# Substitutions in a nanobody designed against Serratia TolA

The target is the cell envelope integrity TolA C-terminal domain-containing protein from Serratia.

Target sequence: MAATQLSYPERVHNAVSRELRSPEHARGQRCTISIRLRPDGKLASSKIVRGDAPLCAAASAAVQHAQFPPMANATEYALFNAVVLDFVP

Starting nanobody, numbered sequentially rather than by an antibody scheme: EVQLVESGGGLVQAGGFLRLSCELRGSTDDNYVTAWFRQAPGKEREFVAGMYRDTYYAEFVKGRFTISRDNAKSTVYLQMSSLKPEDTAIYFCARFRPSRISIGGRSNTYWGRGTQVTVSS

A model of the two together, with the target as the first chain:
């Protein structure tokens, strides 16, 4: 019995991970991307904050292709409309 | 690593009161949301109340529950009143960073083991 619902951060994690194609030998690389999301989950903006260029190229593509979950209510929007993503392959 | 320990659940009559506690062990970073979720048998886990800079409540709470914090004890409480049989569920404490999500690394949400609340009619 495991009717476990993922929290919004876990759903974001899954949405981006599904699209991420890490470069060869990306282990040890890092990338940080700042994003803003609309209430419907569409990406409003993204910006590479810092990181290793090969991983950040892949991470940016994943962010652009990800289908983020819509915000279920005002609380989720208030908490998750502006998010920093730390990529740690 | 952050550990969450829930307590305070039990059996109570309709109209009764309970106070759930969530003790936070490990990190003292205040950039986390601390929230209560509940899961009744055969149902999805649903948000109940959360605390960050402000407090947040699900619509079904309708003023019956109050979330609060005692920073000296690293504990978040859920004071439950006017309890109804439909409040019967396992109540889980959760912590997550609202503004920072790890991709490929550590868990983004820390969950406690849960505490059972049973409200008899």
């Amino acid at each position: 019995m495991a009717a476990t619902q993922l929290s919004y951060p876990e759903r974001v994690h899954n949405a981006v991970s599904r699209e991420l194609r890490s470069p060869e030998h990306a282990r040890g690389q890092r990338c940080t991307i700042s994003i803003r999301l609309r209430p419907d989950g569409k990406l409003a903006s993204s910006k590479i904050v810092r990181g290793d260029a090969p991983l950040c190229a892949a991470a940016s593509a994943a962010v652009q292709h990800a289908q983020f979950p819509p915000m279920a209510n005002a609380t989720e929007y208030a908490l998750f409309n502006a998010v920093v993503l730390d990529f740690v392959p | 690593e952050v550990q969450l320990v829930e307590s305070g659940g039990g059996l109570v009559q309709a109209g009764g009161f309970l106070r759930l506690s969530c003790e936070l062990r490990g990190s003292t970073d205040d950039n986390y949301v601390t929230a209560w979720f509940r899961q009744a048998p055969g149902k999805e886990r649903e948000f109940v109340a959360g605390m960050y800079r402000d407090t947040y409540y699900a619509e079904f709470v309708k003023g019956r529950f109050t979330i609060s914090r005692d920073n000296a004890k690293s504990t978040v409480y859920l004071q439950m009143s006017s309890l109804k049989p439909e409040d019967t569920a396992i109540y889980f404490c959760a912590r997550f960073r609202p503004s920072r999500i790890s991709i490929g690394g550590r868990s983004n949400t820390y969950w406690g083991r849960g505490t059972q609340v049973t409200v008899s009619s």

All structures and binding effects described here are computed, not measured.

(1) The nanobody mutant p.Arg100Gln + p.Ile103Leu, in CDR3, is strongly disfavored by the calculation. In the starting design, Arg100 forms a salt bridge with target Asp86, despite lying near the like-charged target Arg50. Binder Ile103 rests against target His13, Val16, Leu85 and Phe87, between a helix and a strand. The mutant cannot be placed reliably, so its contacts are unknown and neither substitution can be singled out.

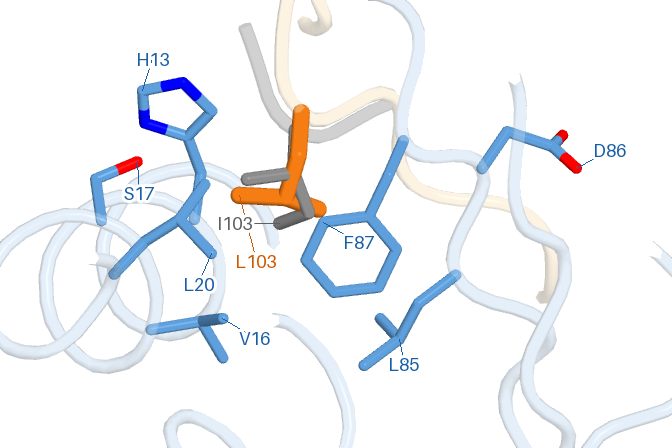
Binder p.Ile103Leu, old side chain gray and new orange, with target residues including His13, Val16 and Phe87 in blue. In every panel, a dashed line is a polar contact in that particular model; only those that persist from model to model count as bonds in the text.

(2) Combining p.Ser102Thr + p.Ile103Leu is predicted to destabilize the complex. Binder Thr102 leans on target Val88, which serine only grazed. Leu103 keeps the isoleucine's contacts, including backbone hydrogen bonds to target Asp86 and Val88, and also reaches target Ser17. These contacts do not explain the decline, although leucine's different branching may fit less well.

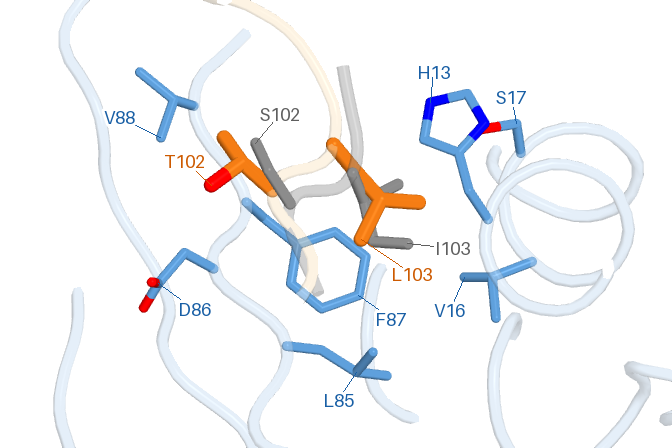
Binder p.Ser102Thr + p.Ile103Leu with target His13, Ser17, Phe87 and Val88.

(3) With p.Gly104Ser + p.Asn108Tyr, the modelled interaction gets much weaker. Both original CDR3 residues lie at the edge of the interface, brushing target His13. Larger side chains might crowd the loop, but there is no dependable model of the complex to show this.

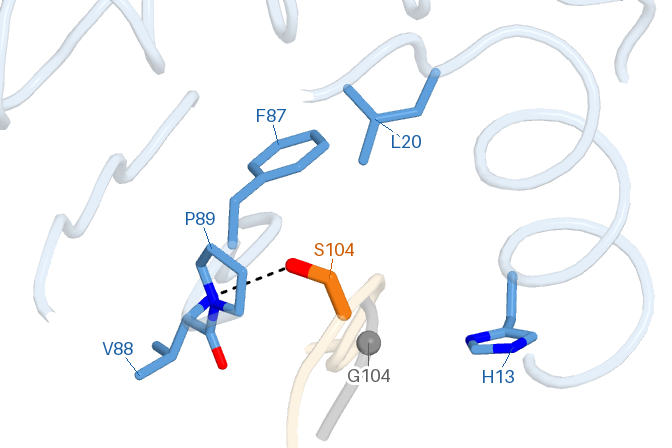
Binder p.Gly104Ser with target His13, Phe87 and Val88.

(4) The CDR2 substitution p.Ala58Gly leaves predicted affinity essentially unchanged. Neither residue makes lasting contact with the target, and alanine is kept.

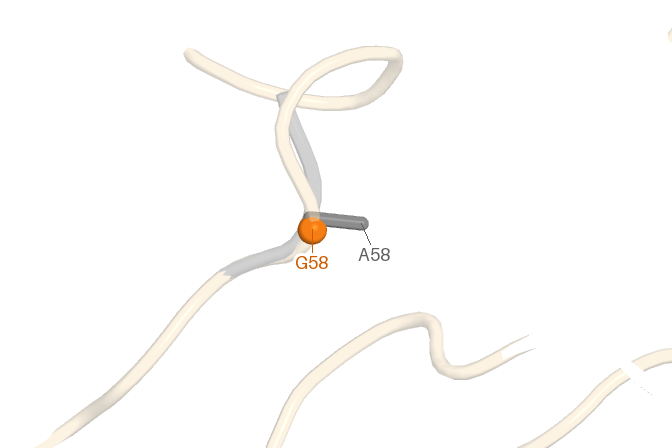
Binder p.Ala58Gly, with the old binder overlaid on the new pose and no target residue close enough to draw.

(5) The pair p.Pro98Leu + p.Ser102Thr is expected to reduce affinity. Binder Leu98 contacts target Leu79 as proline did, and Thr102 again meets target Val88. Binder Phe47 gains contact with target Thr75, and binder Trp111 a hydrogen bond to target Glu10. These gains leave the loss unexplained: added contacts need not mean a better design.

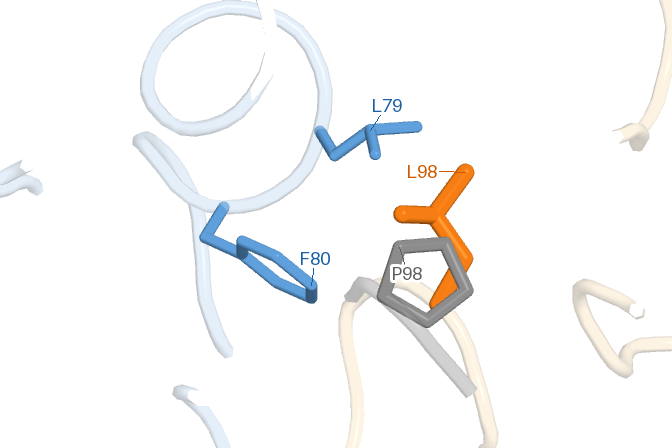
Binder p.Pro98Leu with target Leu79 and Phe80.

(6) Introducing p.Ser99Pro + p.Ile103Pro is predicted to destabilize the complex severely. In the parent sequence, CDR3 pairs with a target strand, the backbone of Ser99 bonding to target Val84 and that of Ile103 to target Asp86 and Val88. Proline lacks an amide hydrogen and restricts the backbone, so it probably disrupts this pairing, though the mutant's placement is uncertain.

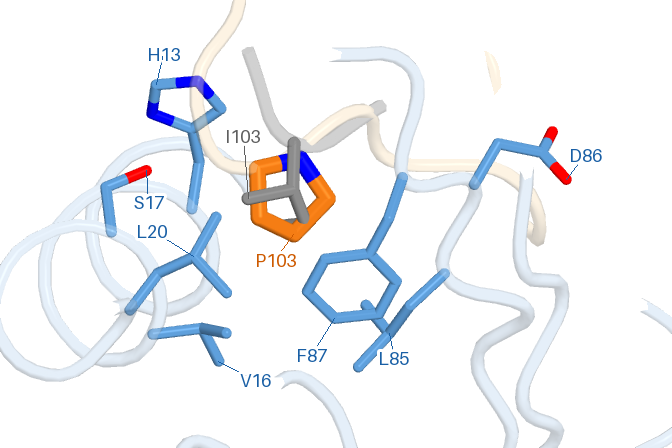
Binder p.Ile103Pro with target His13, Val16, Asp86 and Phe87.

(7) The calculation disfavors p.Ile101Asp + p.Gly104Asn. Binder Ile101 occupies a largely hydrophobic patch formed by target Pro9, Val12, His13, Val83 and Leu85, while its backbone bonds to target Val84 and Asp86. Burying a carboxylate there is probably costly, but no reliable complex emerges, and Asn104 may also contribute.

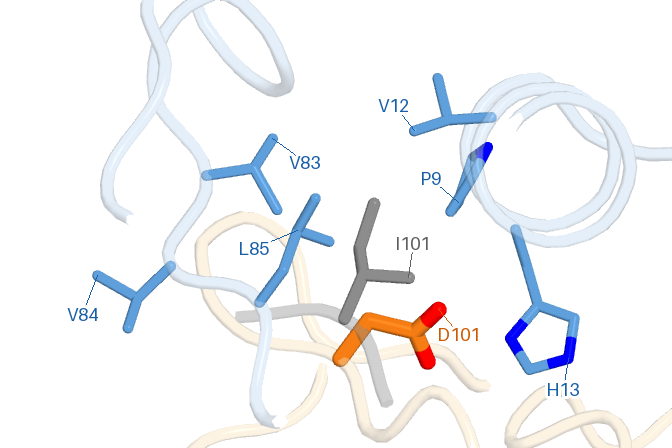
Binder p.Ile101Asp with target Pro9, Val12, Val83 and Leu85.

(8) For p.Val33Ile + p.Ile103Leu, the modelled interaction gets weaker. Val33, in CDR1, lies against target Leu79; whether isoleucine does too is unclear, because the binding geometry is unresolved. Every mutant with Leu103 has fared worse, suggesting a preference for isoleucine, although none changes that position alone.

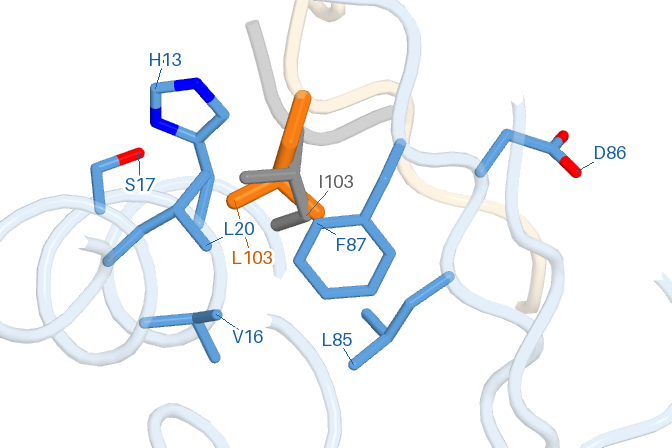
Binder p.Ile103Leu with target His13, Val16, Leu85 and Phe87.

(9) On its own, p.Gly104Ser is about neutral in the calculation. Binder Ser104 gains a backbone hydrogen bond to target His13, and binder Ser107 bonds to target Glu10, without evident benefit. This points to Asn108Tyr, alone or in combination, as the liability in mutant 3. The starting design remains the parent sequence.

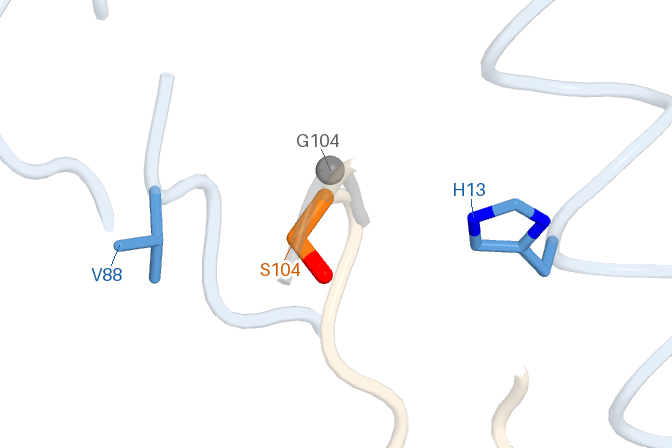
Binder p.Gly104Ser with target His13 and Val88.

(10) The substitution p.Ser99Gly is predicted to stabilize the complex. Gly99 keeps the backbone bond to target Val84 and adds one to target Leu79. Glycine's conformational freedom plausibly lets CDR3 settle closer where the target passes from helix to strand. Binder Ile101, Arg45 and Trp111 gain contacts with target Phe80, Gln5 and Glu10, respectively, while binder Arg100 loses its packing against target Asp86 but retains the salt bridge. This mutant becomes the parent sequence.

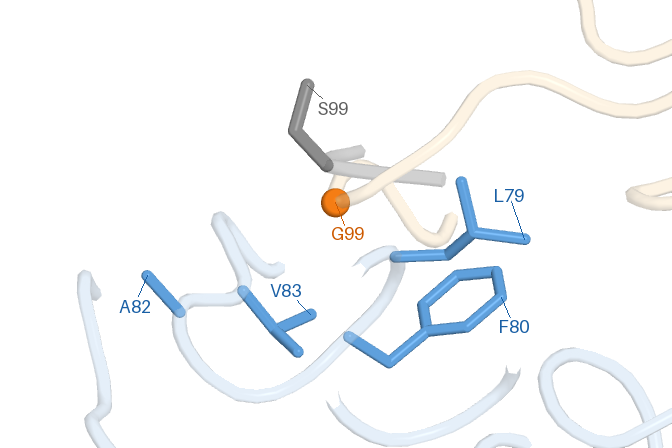
Binder p.Ser99Gly with target Leu79, Phe80, Ala82 and Val83.

(11) The mutant p.Gly99Phe + p.Ile101Thr is expected to reduce affinity sharply. Phenylalanine adds bulk where the binder backbone approaches target Leu79 and Val84, and threonine offers a smaller, more polar side chain to the hydrophobic patch. Either could be responsible, and no trustworthy structure is available to distinguish them.

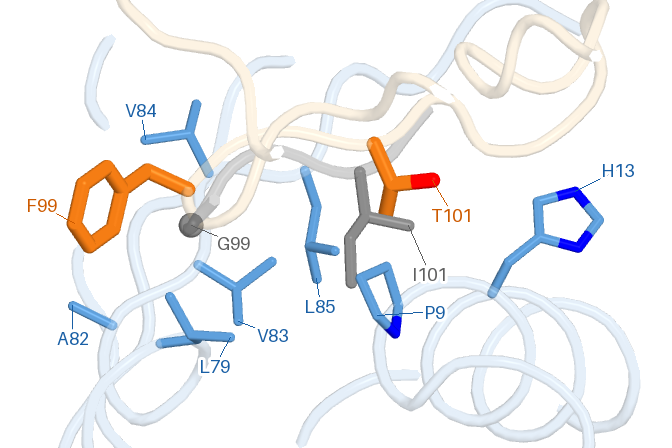
Binder p.Gly99Phe + p.Ile101Thr with target Pro9, Leu79, Val83 and Leu85.

(12) With p.Thr109His, the modelled interaction becomes far weaker. Thr109, late in CDR3, hydrogen-bonds to target Ser7 and sits against target Glu10. The imidazole ring may be too large for this spot at the start of the helix, although the mutant has no well-defined bound position.

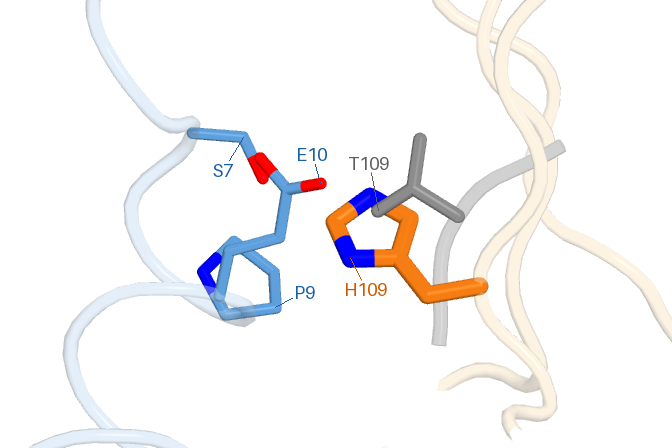
Binder p.Thr109His with target Ser7, Pro9 and Glu10.

(13) The pair p.Arg100Tyr + p.Thr109Val is favored by the calculation. Binder Tyr100 lies across target Val84 and Asp86, replacing the salt bridge with a hydrogen bond and removing a positive charge near target Arg50. Binder Val109, similar to threonine in shape but nonpolar, gives up the bond to target Ser7 and contacts target Pro9 and Glu10. Either substitution could supply the gain, and both enter the parent sequence.

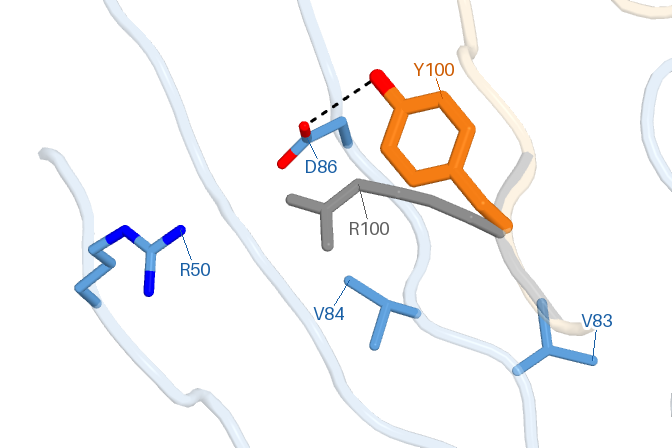
Binder p.Arg100Tyr with target Arg50, Val84 and Asp86.

(14) In this background, p.Gly104Ser makes no appreciable difference to predicted affinity. Serine rests on target Val88, which glycine hardly reached, but this peripheral contact appears to add little. Glycine stays.

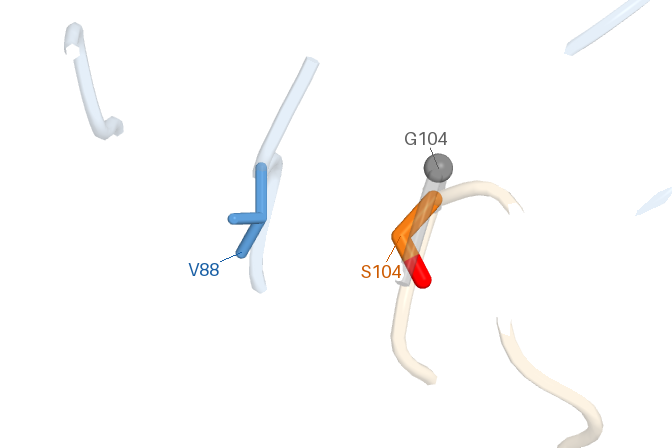
Binder p.Gly104Ser with target Val88.

(15) Repeating p.Ala58Gly leaves the modelled interaction about as strong as before. The position still has no persistent target contact, and the substitution is not carried forward.

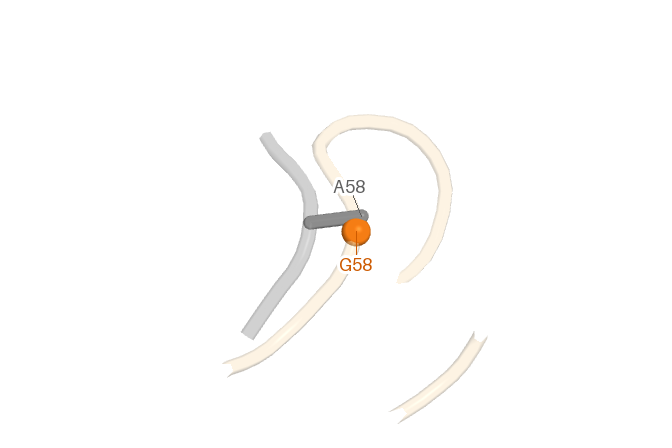
Binder p.Ala58Gly, with no target residue close enough to draw.

(16) The mutant p.Pro98Lys + p.Tyr100Arg is expected to enhance affinity. Pro98 only skims target Leu79 and Phe80 in the parent sequence, whereas Lys98 rests against Leu79, presumably through its aliphatic stem. Binder Arg100 recovers the salt bridge to target Asp86, along with its proximity to target Arg50. Tyrosine is thus dispensable in this combination, though the individual effects are not separated. This becomes the parent sequence.

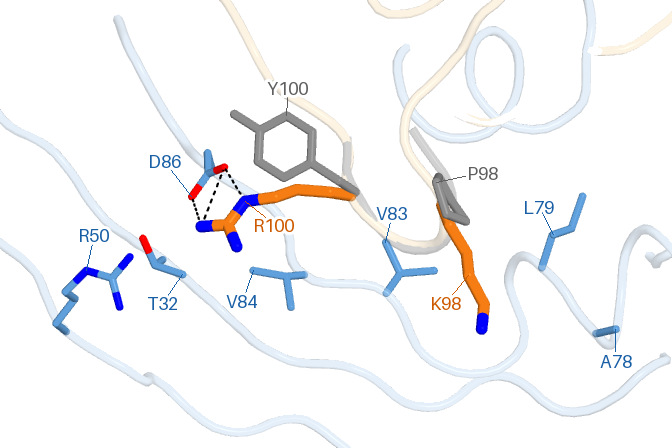
Binder p.Pro98Lys + p.Tyr100Arg with target Arg50, Leu79, Val84 and Asp86.

(17) Combining p.Lys98Phe + p.Gly99Leu is predicted to destabilize the complex greatly. Binder Phe98 finds no stable contact, and Leu99 keeps the backbone bond to target Val84 but loses that to Leu79. Binder Val33 and Phe96 also lose target Leu79, and binder Tyr56 loses target Thr75. The bulky pair seems to push the nanobody away from this helix.

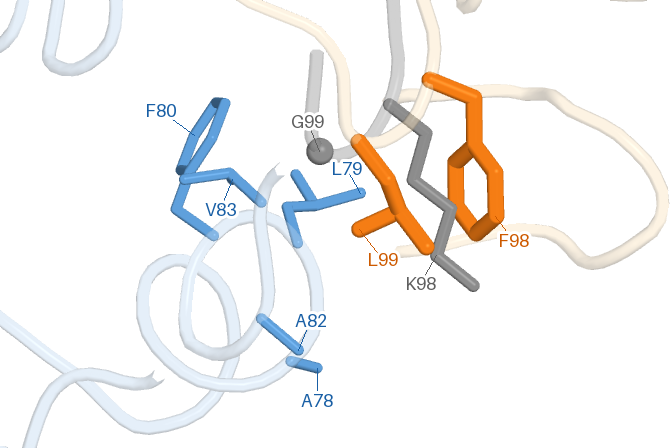
Binder p.Lys98Phe + p.Gly99Leu with target Ala78, Leu79 and Phe80.

(18) The pair p.Arg100Val + p.Asn108Ser is heavily disfavored by the calculation. Binder Val100 cannot form the salt bridge and scarcely reaches target Val84 or Asp86, while Ser108 is as marginal as asparagine. Binder Phe96 and Gly99 lose their contacts with target Leu79, and binder Ile101 loses target Phe80. Removing arginine is the more visible cause, but an effect of position 108 on loop shape cannot be excluded.

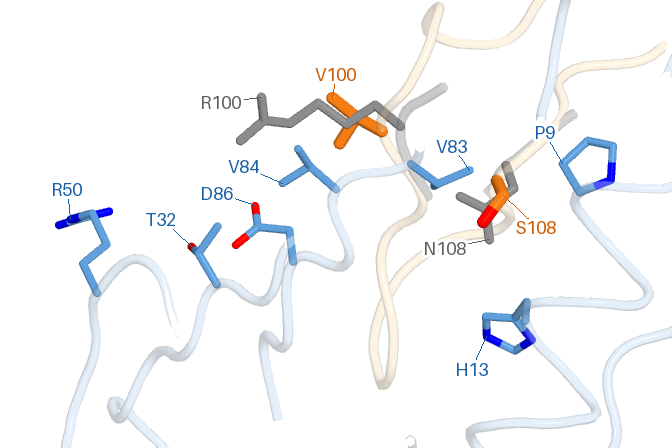
Binder p.Arg100Val + p.Asn108Ser with target Pro9, His13, Val84 and Asp86.

The best design overall is mutant 16, which differs from the start by p.Pro98Lys + p.Ser99Gly + p.Thr109Val. The calculation strongly favors it over the starting nanobody and models its interface with confidence.

Final sequence: EVQLVESGGGLVQAGGFLRLSCELRGSTDDNYVTAWFRQAPGKEREFVAGMYRDTYYAEFVKGRFTISRDNAKSTVYLQMSSLKPEDTAIYFCARFRKGRISIGGRSNVYWGRGTQVTVSS

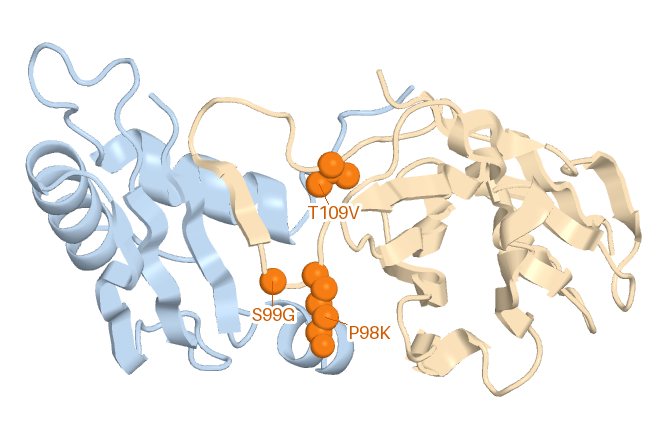
The final complex, target pale blue and binder pale orange, with side chains that differ from the start as orange spheres.

Against this target, the predictions favor a CDR3 whose backbone, at positions 99, 101 and 103, pairs with target Val84, Asp86 and Val88. Binder Ile101 and Ile103 supply branched hydrophobic side chains between that strand and the helix bearing target Pro9, His13 and Val16. Glycine at binder position 99, the only substitution to help in isolation, extends the backbone bonding to target Leu79. Binder Val33, Tyr56, Phe96 and Lys98 surround that leucine with aliphatic and aromatic surfaces. Binder position 100 appears to suit a long side chain able to bond to target Asp86, either arginine or tyrosine, and position 109 a compact one such as valine.

The predictions argue against histidine at binder position 109. On the less direct evidence of paired substitutions, they also discourage proline at 99 or 103, bulk at 99, valine or glutamine at 100, polar residues at 101 and leucine at 103. Glycine at 58 and serine at 104 offer no predicted gain.